The target is a bacterial phage head morphogenesis domain-containing protein.

Target sequence: MVTYASDFNEIPNALNNNTELKEKMLSLILSKNIEGKVTEGAGRLEEFREILSQLTKGELQLDEAIEAVESRIPRYTSIHSDNNRVFASGWSERLTRTQFSRFYNQAVLEMEIAKGHNECFVPPSSHEQASSQCSQVLAGRTHDTSHLLKLLVASYEHGNWDKTPKIPDHPHCTHVIKPVS

Starting minibinder sequence: QAVLEATEEEEENFTPEQLMLLRRFRNIVDFYILYEGVEEEDEDSEEDDEYLRRATNLGREILRERGLRPLSYKEMRRLVRRIARRRLRRWRRQ

This is the structural model for those sequences.
């Protein structure tokens, strides 16, 4: 029974088996900053948070959530609808995967800190390129929990992109953080 | 443009400081794509988004630190957008 994911693809299974983690993740999804032009404009960010919440609860599978993003916050209702760059091919998948991974990992890190655990582990991922910085620097090792949280928060909450590598390090990063034990 | 897209082997010639700048540049480009967007086809734009601006300035700093011919802000911005489009296409092939 998977209670913490070892790879991005295991996140839904872990959430199904770990109510505390799911509830923490849902709390973060509702309260924390989410950047990007796709969600700018009345009601769009709220819809995206709802879709992420449905995905986290298991009410939507990842492919369904990606499709829901395209249908519930489509280009044609955006204040950026005339901007050909904002909705480039794959935009819904990149946004959905990135924030789903970010909130999962932020939840794991915050829970471990609250429990007083100062070390966490980043399992290797066969779905991530071996040459990536997250693979070379972070994967297969234990790390200071508060350090990884600081990097994640600096990037995802505050837009400080000189914090690399981190988890997730890029929009298609498949690494996740798990407790040492 | 070759230095900004250096291969792993070419990176062996970078100082640790230069490599750090290159890694930060690549990271900013990824999130420029995610948050501000880049069109798959080459289109001229005068929009000066925050992440695009940061990546452009960092690209110019990398050229300076490598002792290479400087590019104007607009020239570098166009190069950054081209790099981002290639990066986007590579993601789609995964």
């Amino acid at each position: 029974m998977v209670t913490y994911a070892s790879d991005f693809n295991e996140i839904p299974n872990a959430l199904n088996n770990n109510t505390e983690l799911k509830e923490k993740m849902l709390s973060l999804i509702l309260s924390k900053n989410i950047e990007g032009k796709v969600t700018e404009g009345a009601g769009r960010l709220e819809e995206f948070r709802e879709i992420l919440s449905q995905l986290t609860k298991g009410e939507l599978q990842l492919d369904e959530a990606i499709e829901a993003v395209e249908s519930r916050i489509p280009r044609y209702t955006s204040i950026h609808s005339d901007n050909n760059r904002v909705f480039a091919s794959g935009w819904s998948e990149r946004l959905t995967r990135t924030q789903f991974s970010r909130f999962y990992n932020q939840a794991v890190l915050e829970m471990e800190i609250a429990k007083g655990h100062n070390e966490c582990f980043v399992p290797p991922s066969s779905h991530e390129q071996a040459s990536s910085q997250c693979s070379q620097v972070l994967a297969g090792r234990t790390h200071d929990t508060s350090h990884l949280l600081k990097l994640l928060v600096a990037s995802y909450e505050h837009g400080n992109w000189d914090k690399t590598p981190k988890i997730p390090d890029h929009p298609h990063c498949t690494h996740v953080i798990k407790p040492v034990s | 443009q070759a230095v900004l897209e250096a291969t792993e082997e070419e990176e062996e010639n970078f100082t640790p400081e230069q490599l750090m700048l290159l890694r930060r540049f690549r990271n900013i480009v990824d999130f420029y794509i995610l948050y501000e967007g880049v069109e798959e086809e080459d289109e001229d734009s005068e929009e000066d988004d925050e992440y695009l601006r940061r990546a452009t300035n960092l690209g110019r700093e990398i050229l300076r630190e490598r002792g290479l011919r400087p590019l104007s802000y607009k020239e570098m911005r166009r190069l950054v957008r081209r790099i981002a489009r290639r990066r986007l296409r590579r993601w789609r092939r995964q």

All structures and binding changes described here are computed rather than measured, and reflect how a prediction model judges each variant's interface.

## Candidate 1: I28F/Y35H/W91Q

In the starting design, the first template, Ile28 touches target Trp161, Tyr35 meets target Glu35, Gly36 and Lys37, and Trp91 rests against target Arg94, Pro171 and His172. Swapping all three is predicted to hurt binding severely. No reliable pose remains, and the loss cannot be assigned to any one swap.

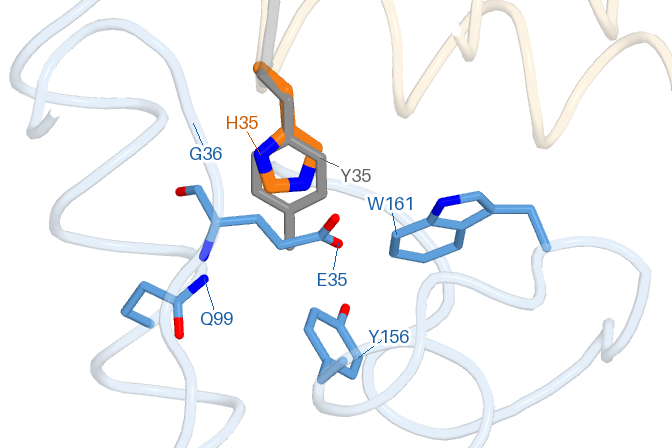
Y35H near target Glu35, Gly36 and Trp161, with the old side chain gray, the new one orange and target residues blue. Here and below, any dashes link polar atoms that lie close in one sampled model; the discussion ignores those that don't recur across predictions.

## Candidate 2: R23S/N27M/F31V

On binder helix 2, Arg23 hydrogen-bonds to target Gln133, Asn27 bonds to target Lys166 and Asp169, and Phe31 lies against target Tyr156 and Lys166. With these swaps, predicted binding gets much worse. The binder's placement becomes uncertain, perhaps because hydrogen bonds and aromatic bulk are lost together.

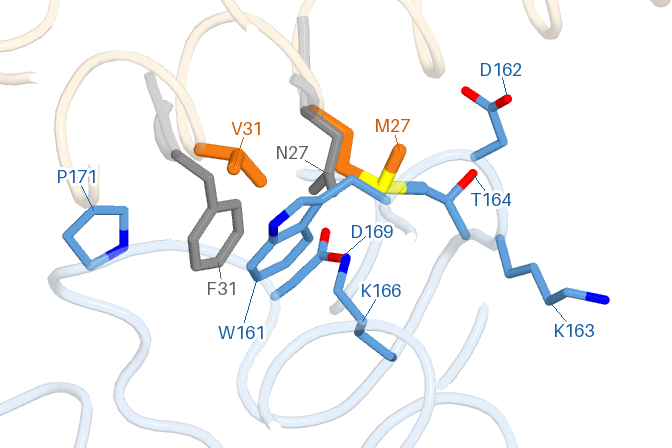
N27M and F31V beside target Trp161, Lys166 and Asp169.

## Candidate 3: F31Y

This swap adds a hydroxyl to binder Phe31, the ring contacting target Tyr156 and Lys166. In this variant, modelled recognition of the target is far poorer. No dependable complex emerges, suggesting that this template accommodates the hydroxyl poorly.

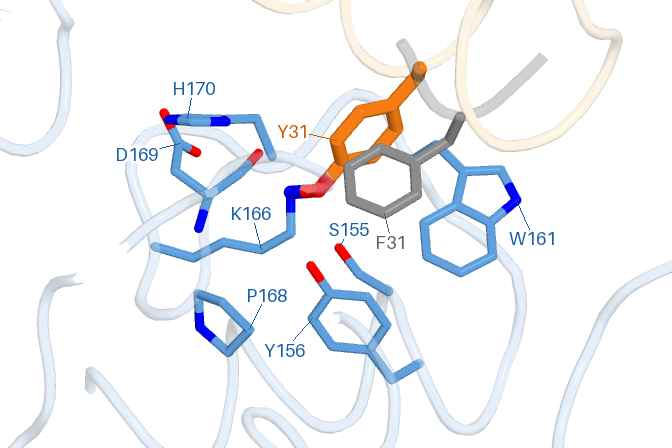
F31Y among target Tyr156, Trp161 and Lys166.

## Candidate 4: N27L/E36M/E40S

Binder Asn27 hydrogen-bonds to target Lys166 and Asp169, whereas Glu36 and Glu40 only graze the target. Together, the swaps are expected to hurt binding greatly. The pose is unresolved; leucine's inability to form side-chain hydrogen bonds may contribute, as may the removal of two negative charges.

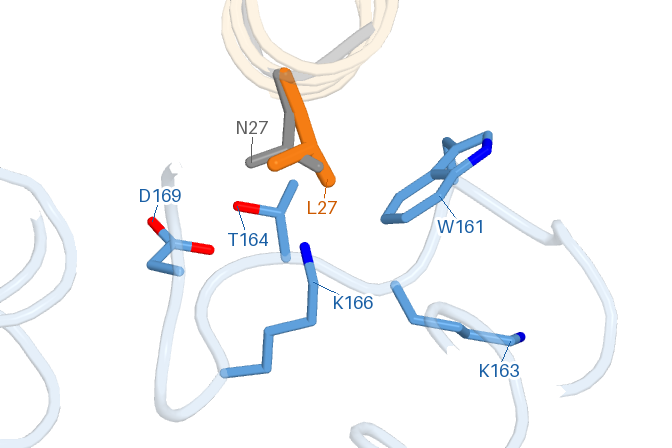
N27L beside target Thr164, Lys166 and Asp169.

## Candidate 5: R90T

Arg90, on binder helix 4, makes no lasting contact with the target. With threonine there, predicted binding gets much better, and this candidate becomes the template.

Thr90 has no steady partner either. Elsewhere, binder Glu36 gains contact with target Lys37, and binder Arg81 no longer lies near the similarly charged target Arg85. Reduced repulsion may help, but local contacts do not explain the gain.

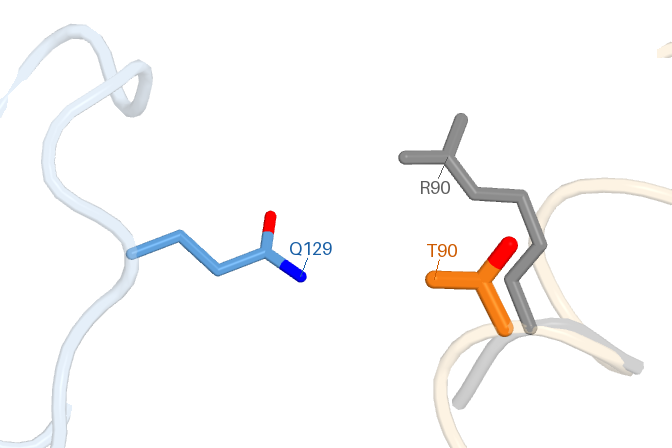
R90T with target Gln129.

## Candidate 6: R23N/R24A/F31Y

In the new template, Arg23 touches target Gln133, Arg24 forms a salt bridge with target Asp162, and Phe31 contacts target Tyr156, Lys166 and Asp169. In the triple variant, computed recognition is better, and all three swaps join the template.

Asn23 keeps the Gln133 contact and adds hydrogen bonds to target Thr164 and Asp169, while Ala24 only brushes the surface. Tyr31 hydrogen-bonds to target Tyr156 and nestles among Trp161, Lys166, His170 and Pro171. Since F31Y alone fares badly in the starting design, its effect apparently depends on the surrounding sequence, and no single swap can take the credit.

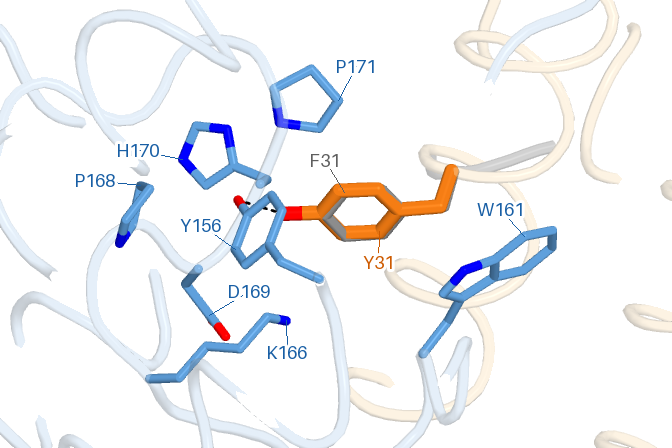
F31Y among target Tyr156, Trp161, Lys166, His170 and Pro171.

## Candidate 7: R54V

Arg54, on binder helix 3, forms a salt bridge with target Glu35 and lies along target Gly159 and Trp161. Valine is predicted to hurt binding sharply. The binder has no settled position, plausibly because valine offers neither the charge nor the reach of arginine.

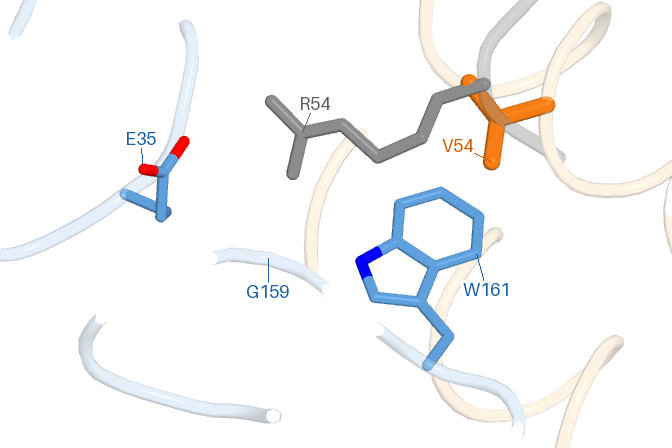
R54V near target Glu35, Gly159 and Trp161.

## Candidate 8: N23L/Y51R/A55G

Binder Asn23 bonds to target Thr164 and Asp169, Tyr51 spans target Glu35, Gly36, Lys37 and Trp161, and Ala55 skims that tryptophan. With these swaps, modelled binding gets far worse. No trustworthy pose results; lost hydrogen bonds, a missing ring and a helix loosened by glycine are all possible causes.

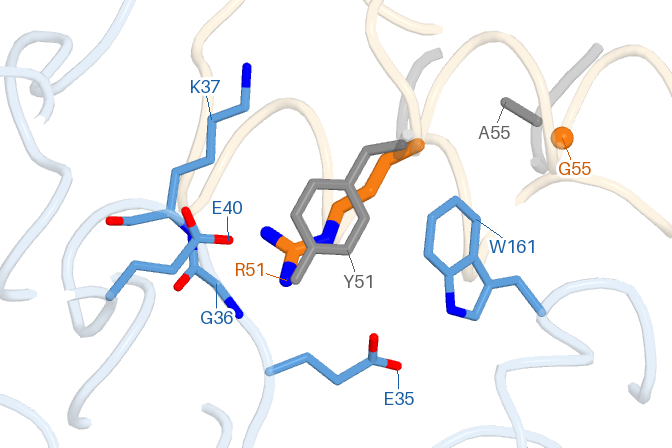
Y51R and A55G near target Glu35, Lys37 and Trp161.

## Candidate 9: Y32D/E41D/R54N

Binder Tyr32 lightly contacts target Trp161, Glu41 has no regular partner, and Arg54 pairs with target Glu35. In this variant, predicted recognition is much poorer, and the docking is uncertain. Losing Arg54 could suffice, as R54V suggests, although the other swaps may contribute.

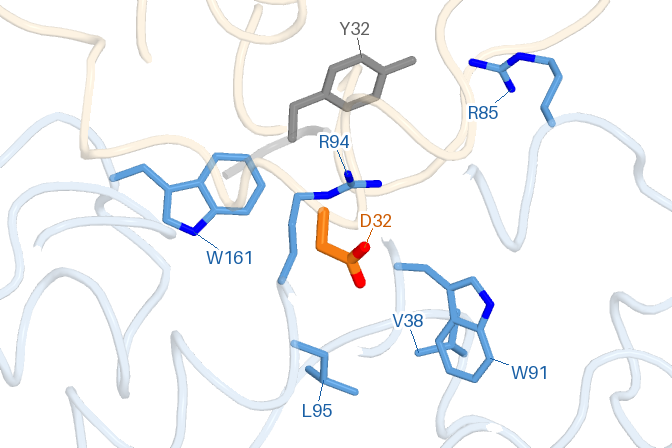
Y32D with target Arg85, Arg94 and Trp161.

## Candidate 10: L34Q

Leu34, on binder helix 2, sits against target Arg94, Thr98 and Pro171. Glutamine is expected to hurt binding badly. The interface is no longer well defined, probably because a polar amide suits this patch less well than leucine's hydrocarbon.

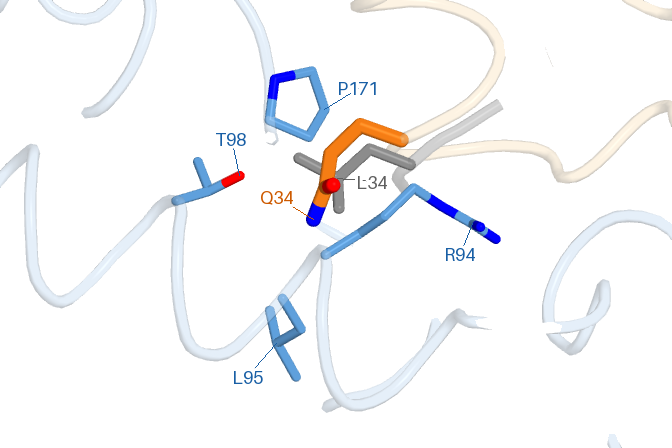
L34Q against target Arg94, Leu95, Thr98 and Pro171.

## Candidate 11: A24R

This swap restores the original arginine at binder Ala24, which scarcely reaches target Asp162 and Thr164. Here, computed binding gets far worse, with no credible pose. Arginine is tolerated in earlier templates, so it may conflict with Asn23 or Tyr31. Candidate 3 also combines Arg24 with Tyr31, but the contacts establish no mechanism.

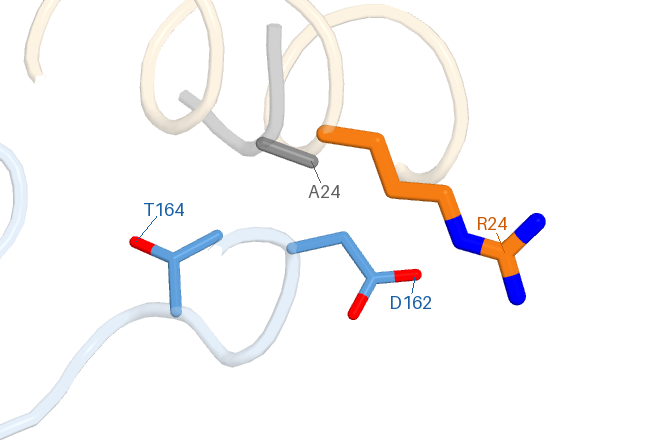
A24R beside target Asp162 and Thr164.

## Candidate 12: Y35I

Binder Tyr35 rests on target Glu35, Gly36 and Trp161, and shares a backbone hydrogen bond with target Lys37. In the isoleucine variant, modelled recognition is far poorer. The binder cannot be placed reliably, which suggests that hydrophobicity alone does not replace tyrosine's flat ring.

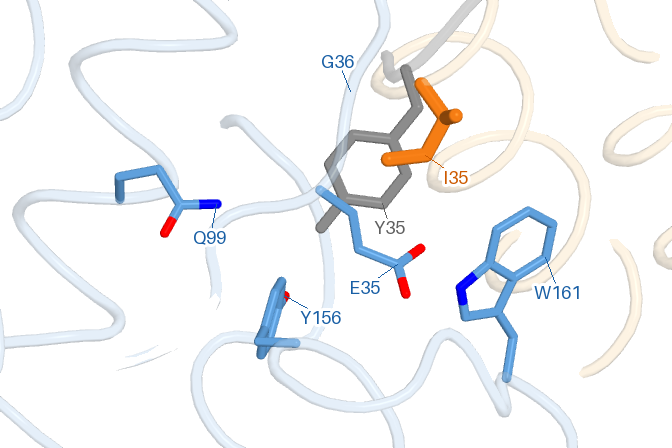
Y35I near target Glu35, Gly36 and Trp161.

## Candidate 13: Y35R

The same binder tyrosine, lying against target Glu35 and Trp161, now becomes arginine. The swap is predicted to hurt binding heavily, and the pose is again doubtful. Although arginine could in principle pair with Glu35, both single swaps point to a need for tyrosine's shape.

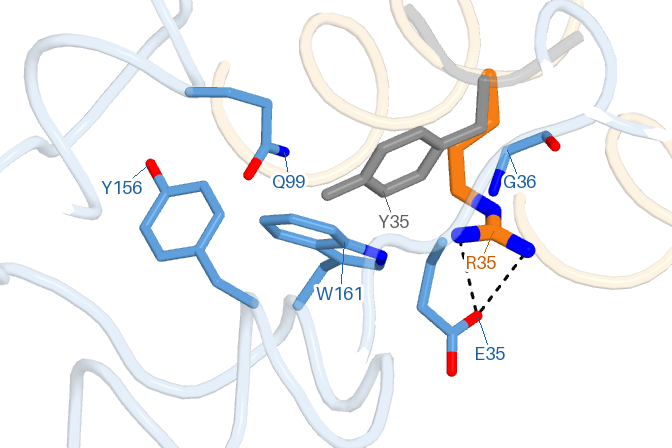
Y35R near target Glu35, Tyr156 and Trp161.

## Candidate 14: V38A

Val38, in a binder loop, makes a backbone-to-backbone hydrogen bond with target Arg85. With alanine, predicted binding stays about where it is, and the template keeps valine. Ala38 retains the bond, which likely explains the tolerance, since that interaction involves no side chain.

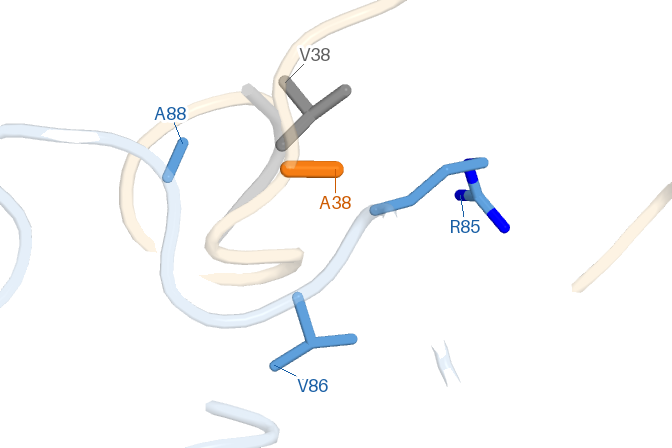
V38A beside target Arg85, Val86 and Ala88.

## Candidate 15: Y51Q

Tyr51, on binder helix 3, contacts target Glu35, Gly36, Lys37 and Trp161, and hydrogen-bonds to the Gly36 backbone. In the glutamine variant, expected recognition is much poorer. No convincing complex forms in the model, presumably because an amide cannot cover the surface that the ring does.

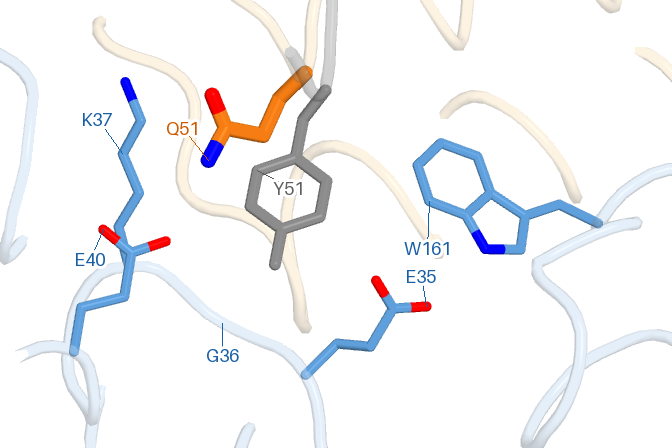
Y51Q among target Glu35, Gly36, Lys37 and Trp161.

## What the predictions favor

The best design overall is candidate 6, which carries R23N/R24A/F31Y/R90T and is predicted to bind far better than the start.

Final sequence: QAVLEATEEEEENFTPEQLMLLNAFRNIVDYYILYEGVEEEDEDSEEDDEYLRRATNLGREILRERGLRPLSYKEMRRLVRRIARRRLRTWRRQ

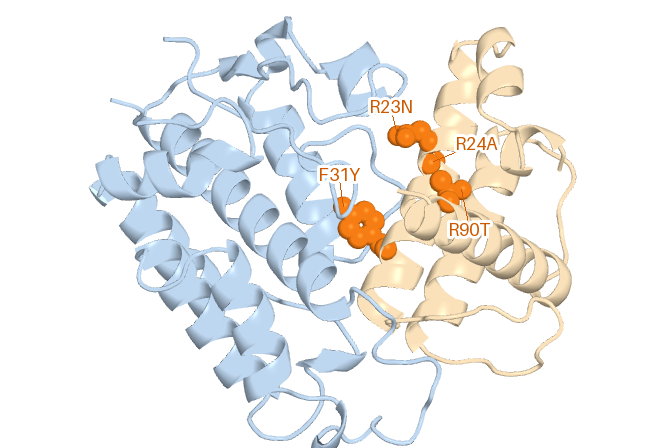
The final complex, with the target pale blue, the binder pale orange and the side chains that differ from the start as orange spheres.

The predictions favor an interface carried by binder helices 2 and 3. Tyrosines at binder positions 31, 35 and 51 gather around target Trp161, a nonpolar leucine at 34 meets target Arg94, Thr98 and Pro171, and a long, positive arginine at 54 reaches target Glu35. Asparagines at 23 and 27 supply hydrogen bonds to target Thr164 and Asp169, while acidic residues at 36, 47 and 49 complement target Lys37 and Arg85, though none of these five is tested alone.

Binder Tyr31 is favored in the company of Asn23 and a small Ala24, and threonine is preferred to arginine at 90, away from the contact surface. Position 38 binds through its backbone and accepts valine or alanine. The predictions argue against removing the rings at 35 or 51, making 34 polar, replacing Arg54 with a short neutral residue, or returning arginine to 24 once Asn23 and Tyr31 are in place.